Client: What is the target?

Consultant: It is SdhE, a bacterial FAD assembly factor.

Client: The binder is a nanobody, and these are the sequences.

Target: MSRFHNSYYKVLDLTDLKKKTLWQCRRGLWELDAILTPFVENHFQNLDINQQNLLIKLLSYEDIDIFDILVTKKQVDLDNEMTKLVNLILSKHLETTKESI

Starting nanobody: QVQLVETGGGLVQAGGSLRLSCAASGRTSSIFSMAWFRQAPGTEREFVALIGLLGSTKYADSVKGRFVISRDNDKNMAYLQMNSLKSEDTAIYYCGAAVHVLSRGPTSPEEYDYWGQGTQVTVSS

The two are predicted to dock like this:
């Protein structure tokens, strides 16, 4: 029960982190949840560790601040790395909502 | 404040198609979500479809696969493409706009701050 296999527990740790991150996507603001949940479900394991940490940091913000970052785009004081992550989230959302151009 | 004007209603045969438009004017930058509701005589206004600021959508089960909501934020327009129309789709269709962030219950008419006057859709058999 308490003995670890490193590669097996690395996989479980990543899966557990993804599950916890998915749980944190439940904000109760409808369009915010509609953007964040599919992003984590489909792309979390494709993020490097720095991007994963930035996403967890983003999810630690207040709901209205996350909304102003992602949806209204009123927040402009993000550092470069958070801006890159935000742009990635929005680009993946656009891919899921696009119609024929 | 926001004004909404629906167009595109009319008489159509069952199995046909119709496209509704909703033009928003006024303080349109305050709009977060736009929706279509409908009301048949003797019924309450029922949810049809909604679209968020970034294009997220939700549909009533009764219209999934037949109706497509879209919006053009640059033109302040929302559209409802209605295909495979049935007599049960006969109603006055209302465009609603939410200028507040929608919570987990975005299909309730009380969540929408502004309404158009409606456009009649009649589907004949």
């Amino acid at each position: 029960m308490s003995r670890f296999h490193n590669s097996y527990y690395k996989v479980l740790d990543l899966t557990d982190l993804k599950k916890k991150t998915l749980w944190q996507c439940r904000r109760g603001l409808w369009e915010l949840d509609a953007i964040l949940t599919p992003f984590v479900e489909n792309h979390f394991q494709n993020l490097d560790i720095n991007q994963q940490n930035l996403l967890i940091k983003l999810l630690s913000y207040e709901d209205i601040d996350i909304f102003d970052i992602l949806v209204t785009k009123k927040q402009v004081d993000l550092d470069n790395e958070m801006t890159k992550l935000v742009n990635l989230i929005l680009s993946k959302h656009l891919e899921t909502t696009k119609e024929s151009i | 404040q926001v004004q909404l004007v629906e167009t595109g209603g009319g008489l159509v045969q069952a199995g046909g198609s119709l496209r509704l438009s909703c033009a928003a004017s006024g303080r349109t930058s305050s709009i977060f979500s736009m929706a279509w509701f409908r009301q048949a005589p003797g019924t309450e206004r029922e949810f049809v479809a909604l679209i968020g600021l970034l294009g997220s959508t939700k549909y009533a089960d009764s219209v999934k696969g037949r109706f497509v909501i879209s919006r053009d934020n640059d033109k302040n327009m929302a559209y409802l493409q209605m295909n495979s129309l049935k007599s049960e789709d006969t109603a006055i269709y209302y465009c609603g706009a939410a200028v507040h962030v929608l919570s987990r219950g975005p299909t309730s008419p009380e969540e929408y701050d502004y309404w158009g006057q409606g456009t009649q859709v009649t589907v004949s058999s």

Where does it sit?

Consultant: On the target's loop from Arg26 to Leu29 and nearby helical residues, including Trp30, Glu31, Phe67, Val71 and His93. Numbering is sequential along each chain, not by an antibody scheme. All structures and binding outcomes here are computed, and none is measured. Substitutions are always in the nanobody, and each variant is compared with the reference, the best design so far.

Client: What happens with Phe32Arg and Ser56Gly together?

Consultant: Computed binding goes down sharply, and no reliable pose emerges. In the reference, Phe32 in CDR1 rests against the target's Phe67 and Thr72, while Ser56 in CDR2 lies against its Trp30 and hydrogen-bonds to its Glu31. Either loss could be responsible.

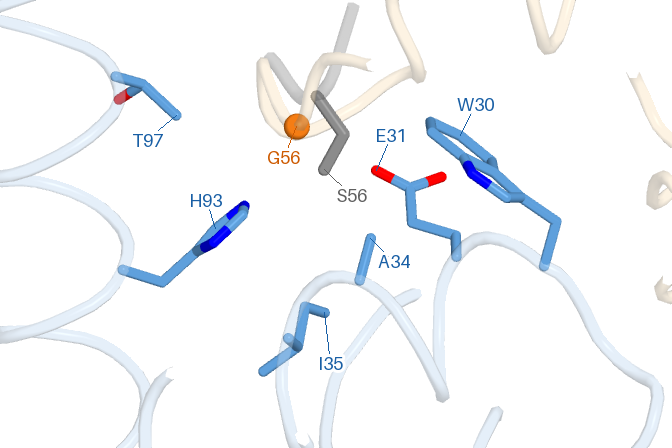
Ser56Gly near the target's Trp30 and Glu31, with the old side chain gray, the new one orange and target residues blue. Each close-up shows one of several predicted models, with close polar atoms joined by dashes; the text counts only contacts that most of the models share.

Client: And Ser56Ile alone?

Consultant: Again computed binding goes far down, with no trustworthy pose. A branched isoleucine may be too bulky for the space serine occupies beside the target's Trp30 and Glu31.

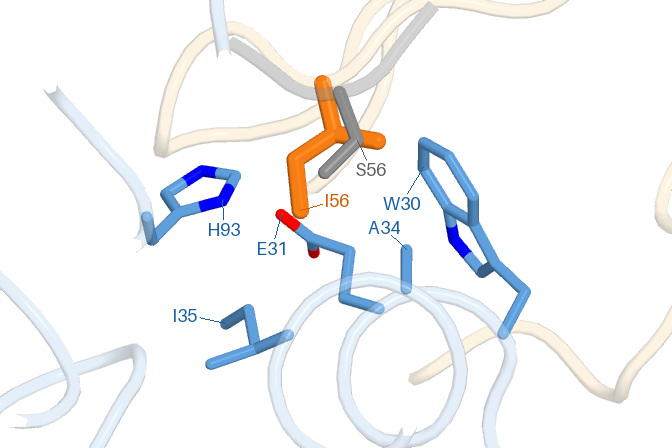
Ser56Ile beside the target's Trp30 and Glu31.

Client: How does Leu53Tyr fare?

Consultant: Computed binding holds steady. Both versions of this CDR2 residue touch the target's Val71 and hydrogen-bond through the backbone to its Glu31, a bond that needs no particular side chain.

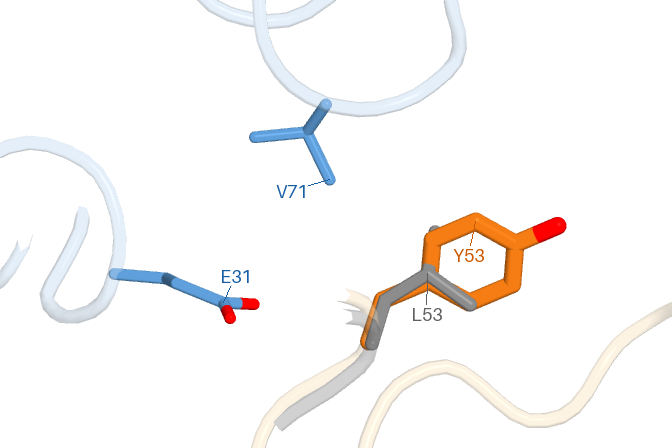
Leu53Tyr with the target's Glu31 and Val71.

Client: What about Gly52Ala with Ser56Ala?

Consultant: Computed binding goes up, and this variant becomes the reference. In CDR2, Ala52 presses against the target's Trp30 and Glu31, which glycine only grazed. Ala56 keeps its contact with Trp30 but gives up the hydrogen bonds to Glu31.

Elsewhere, the nanobody's Lys58 gains contact with Trp30, its Arg104 hydrogen-bonds to the backbone of the target's Arg27, and its Leu54 leaves the target's Ile35. Snugger packing may outweigh the lost bonds, though this pair alone cannot apportion the credit.

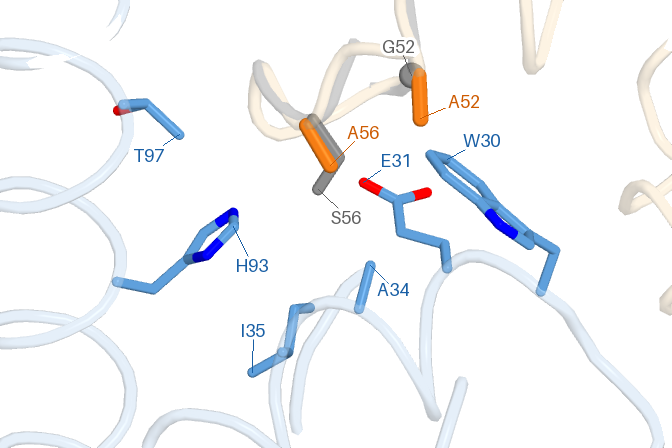
Gly52Ala and Ser56Ala by the target's Trp30 and Glu31.

Client: Suppose we combine Ala52Arg and Val101Phe.

Consultant: That sends computed binding steeply down and leaves the pose uncertain. Ala52 sits close against the target's Trp30 and Glu31, and Val101 in CDR3 against its Leu29 and Phe67. Both replacements are much larger, so either might crowd the interface.

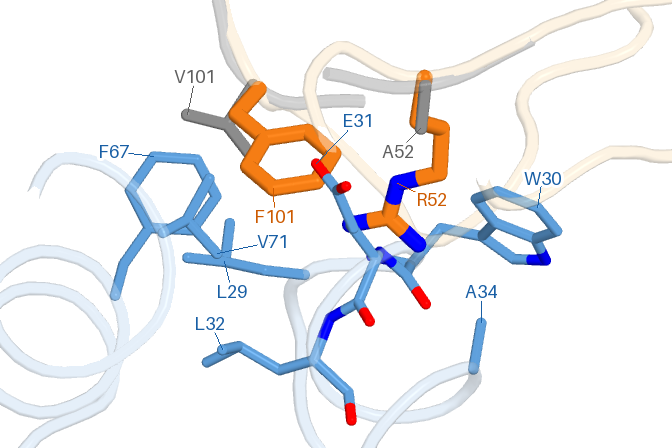
Ala52Arg and Val101Phe laid onto the earlier design's pose, near the target's Leu29, Trp30, Glu31 and Phe67.

Client: What does Ser103Thr do?

Consultant: It leaves computed binding about level. Serine at this CDR3 position brushes the target's Gly28 and Trp30, and threonine also brushes Leu29. The nanobody's Arg104 loses its bond to the target's Arg27 but also moves away from the like charge of Arg26, effects that may cancel.

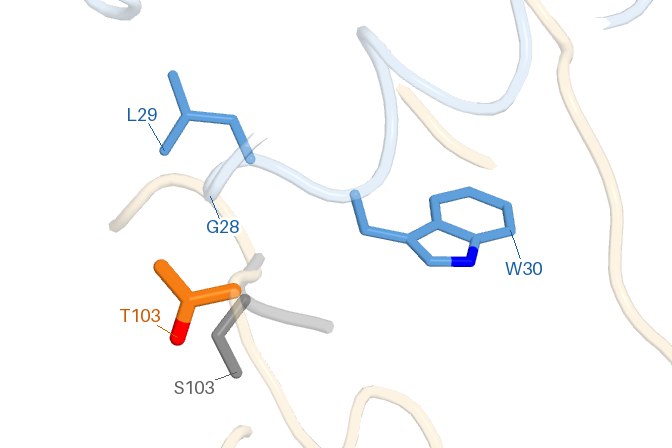
Ser103Thr near the target's Gly28, Leu29 and Trp30.

Client: And Leu53Phe plus Thr57Lys?

Consultant: There is little change in computed binding. Phe53 keeps leucine's contacts with the target's Glu31 and Val71. In CDR2, Thr57 skims the target's Trp30, and lysine only adds glancing contact with its Thr97 and Ser100.

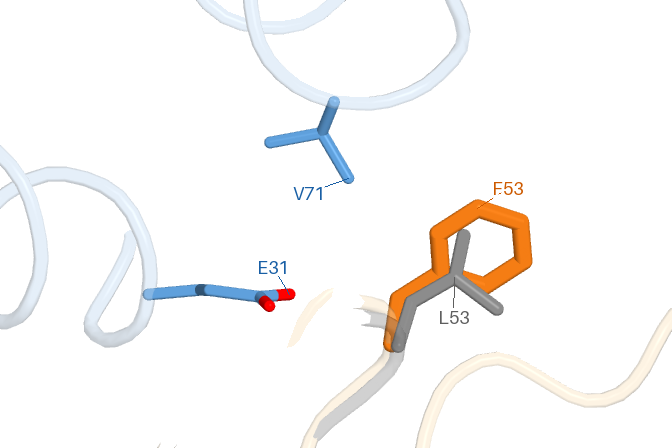
Leu53Phe with the target's Glu31 and Val71.

Client: Does Leu102Val matter?

Consultant: Computed binding stays about the same. This CDR3 residue hydrogen-bonds to the target's Trp30 backbone to backbone, which valine does just as leucine does.

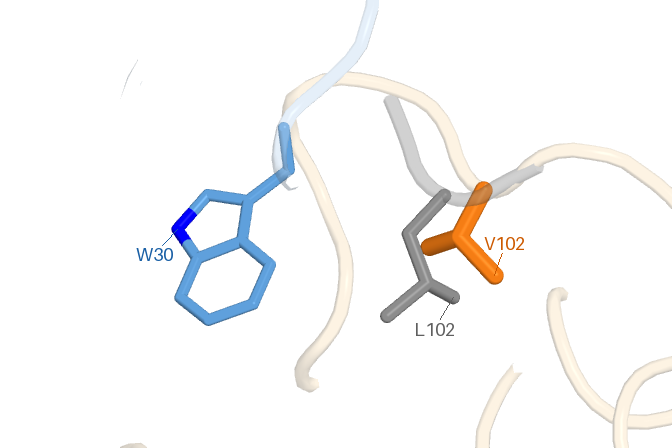
Leu102Val beside the target's Trp30.

Client: How about Val101Pro?

Consultant: Computed binding goes up by a large margin, making this the reference. Proline lies against the target's Leu29 and Phe67 as valine did, so the contacts do not explain the gain. Its ring restricts the backbone and may hold CDR3 in a shape that suits the site.

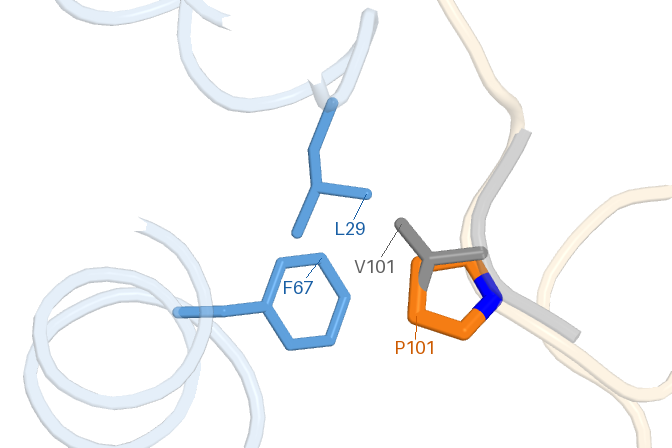
Val101Pro against the target's Leu29 and Phe67.

Client: What does Ser103Thr do in this background?

Consultant: Once more, computed binding hardly moves. Both small residues make only light contact with the target's Gly28 and Trp30.

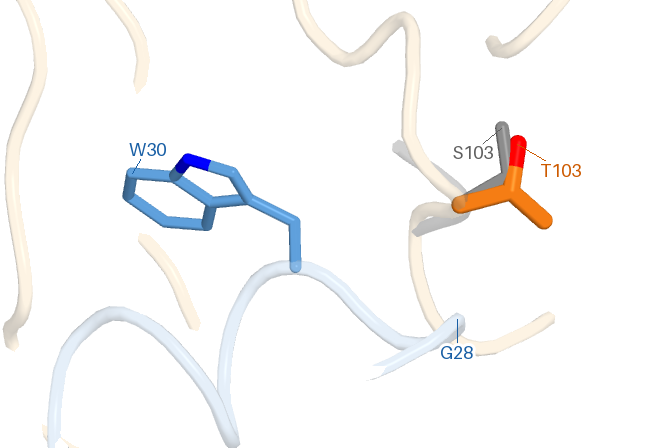
Ser103Thr near the target's Gly28 and Trp30.

Client: And Ser103Tyr?

Consultant: Down goes computed binding, by a lot. Tyrosine presses on the target's Gly28 and Leu29, more contact than serine makes, but the nanobody's Leu102 loses its packing against Trp30, and Arg104 its packing against Gly28. The ring probably displaces its neighbors.

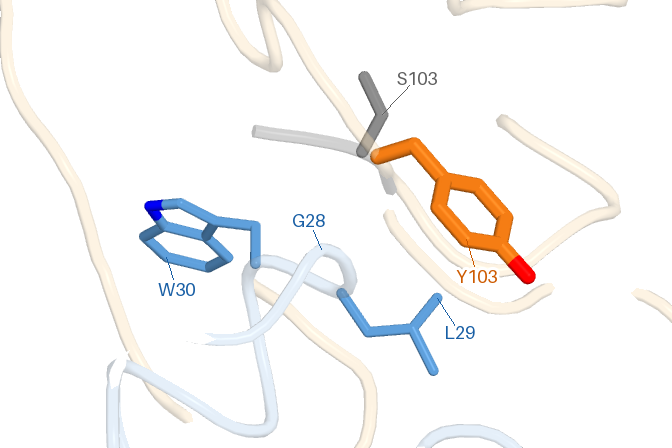
Ser103Tyr with the target's Gly28, Leu29 and Trp30.

Client: What comes of Gly55Tyr?

Consultant: Computed binding is essentially unchanged. Glycine in CDR2 just skirts the target's Glu31 and Thr97, whereas tyrosine settles against its Leu94 and Thr97. The nanobody's Ala52 loses its packing against Trp30, perhaps offsetting the new contact.

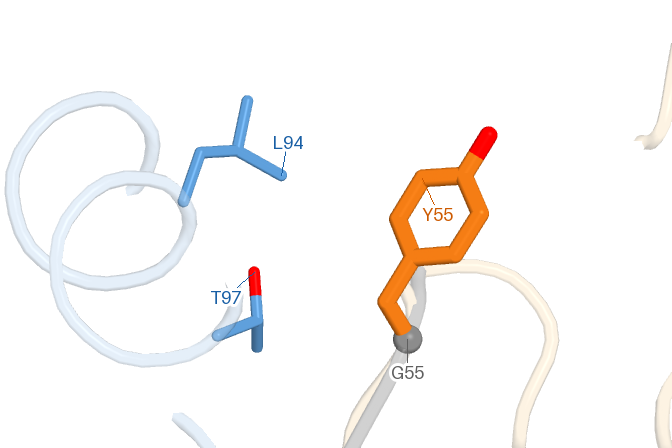
Gly55Tyr by the target's Leu94 and Thr97.

Client: And Lys58Pro?

Consultant: Computed binding goes down heavily, with no dependable pose. Lysine in CDR2 lies against the target's Trp30, plausibly through its long hydrocarbon stem. Proline lacks that reach and has no backbone NH, so it may also distort the strand.

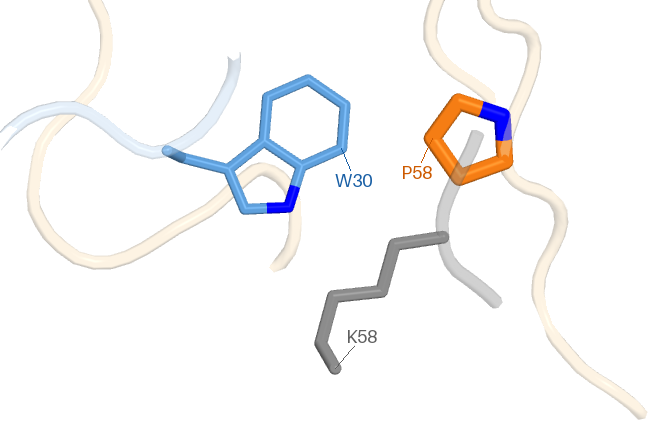
Lys58Pro beside the target's Trp30.

Client: What if we revert with Ala52Gly?

Consultant: Computed binding goes a long way down. Without the methyl group, position 52 scarcely reaches the target's Trp30 and Glu31, and the nanobody's Lys58 also loses Trp30. This isolates Ala52 as a contributor, probably by filling a small gap or steadying CDR2.

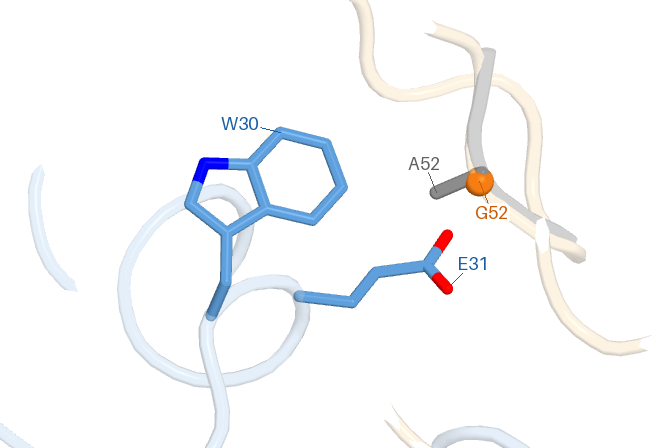
Ala52Gly near the target's Trp30 and Glu31.

Client: What about Phe32Leu?

Consultant: Computed binding goes up, and the variant takes over as the reference. Leucine rests on the target's Phe67, as phenylalanine does in the previous reference. The contacts give no clear reason, though a smaller hydrophobic side chain may fit more easily.

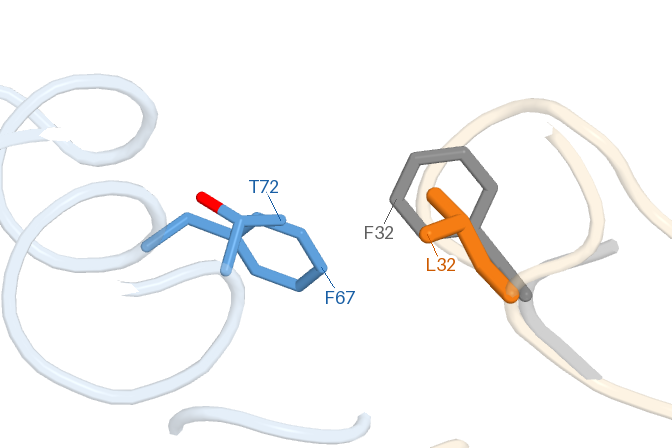
Phe32Leu near the target's Phe67 and Thr72.

Client: And Ala52Tyr together with Ser103Tyr?

Consultant: The pair takes computed binding far down. Tyr52 touches the target's Trp30 and Glu31, where Ala52 now packs only against Glu31, and Tyr103 again leans on Gly28 and Leu29. Meanwhile the nanobody's Leu50 and Ala56 lose Trp30, and its Arg104 loses Gly28. Crowding is plausible, but Ser103Tyr is harmful alone, so Tyr52's share is unknown.

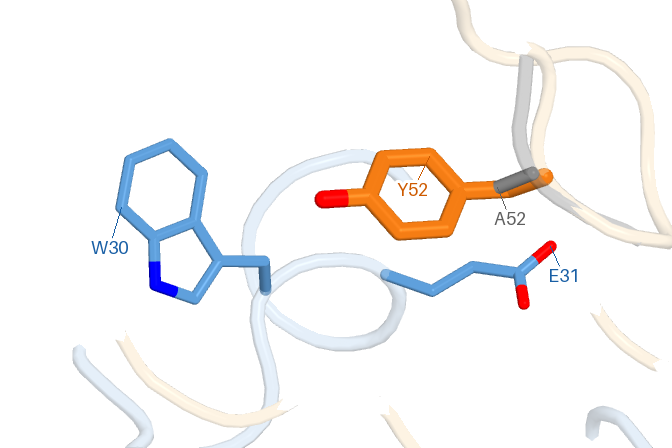
Ala52Tyr against the target's Trp30 and Glu31.

Client: How does Ala52Gly do with Leu32 in place?

Consultant: Computed binding goes down, plainly though less steeply than before. Packing against the target's Glu31 fades to a graze, and the nanobody's Lys58 again loses Trp30, suggesting that the methyl supports contacts beyond its own.

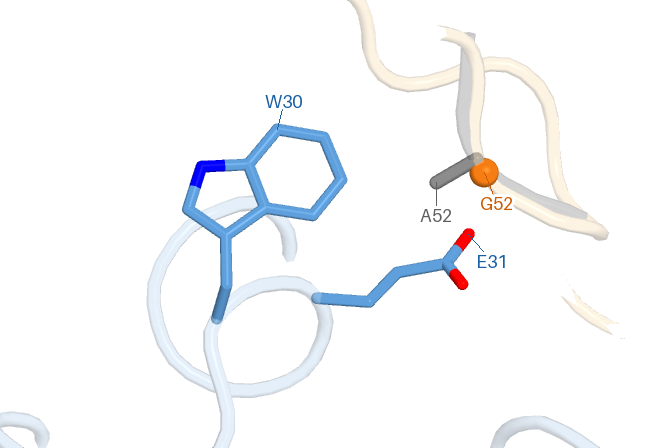
Ala52Gly beside the target's Trp30 and Glu31.

Client: And Ser103Phe?

Consultant: With this one, computed binding goes down markedly. Phenylalanine lies against the target's Leu29 in place of serine's light touch on Gly28 and Trp30, and the nanobody's Arg104 gains a backbone hydrogen bond to Gly28. Those gains do not explain the drop, but the similar result with tyrosine points to ring bulk rather than the hydroxyl.

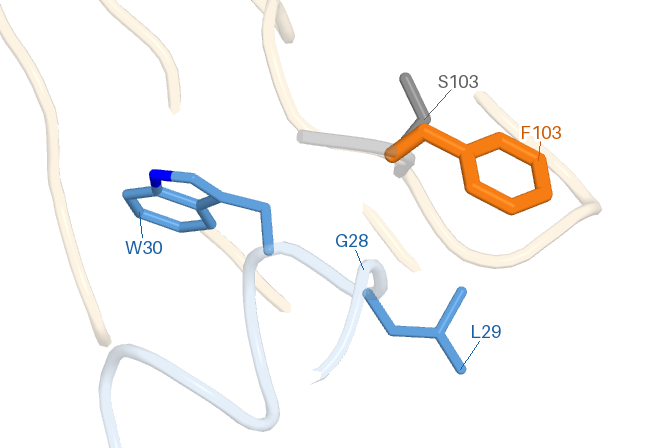
Ser103Phe with the target's Gly28, Leu29 and Trp30.

Client: Which design is best overall?

Consultant: The one carrying Phe32Leu, Gly52Ala, Ser56Ala and Val101Pro. Its computed binding is far above the start's, and its interface is predicted with confidence.

Its sequence is: QVQLVETGGGLVQAGGSLRLSCAASGRTSSILSMAWFRQAPGTEREFVALIALLGATKYADSVKGRFVISRDNDKNMAYLQMNSLKSEDTAIYYCGAAVHPLSRGPTSPEEYDYWGQGTQVTVSS

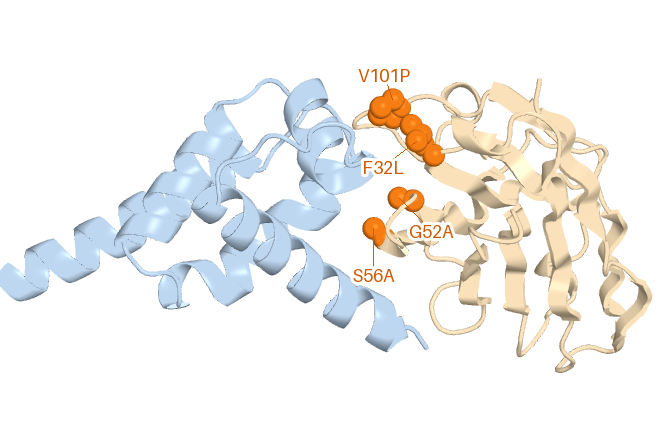
The whole final complex, with the target pale blue, the nanobody pale orange and side chains that differ from the start as orange spheres.

Client: So what does this target want from a binder?

Consultant: The predictions favor close packing around the target's Trp30, supplied by the nanobody's Leu50, Ala56, Lys58 and Pro106, with Ala52 against the target's Glu31. For the hydrophobic patch at the target's Leu29 and Phe67, they favor proline at nanobody position 101 and leucine at 32.

Backbone hydrogen bonds complete the modelled interface: nanobody positions 53 and 54 to the target's Glu31, 54 to His93, and 102 to Trp30. Leu53 and Leu54 also cover the target's Val71. Aromatics at nanobody positions 53 and 55 and valine at 102 are tolerated without gain.

The predictions favor small residues at nanobody positions 52, 56 and 103, with alanine at the first two and serine or threonine at the third. Avoid glycine at 52, isoleucine at 56, proline at 58 and aromatic rings at 103. Large residues at 52 and 101, arginine at 32 and glycine at 56 are also suspect, although they appear only in paired substitutions.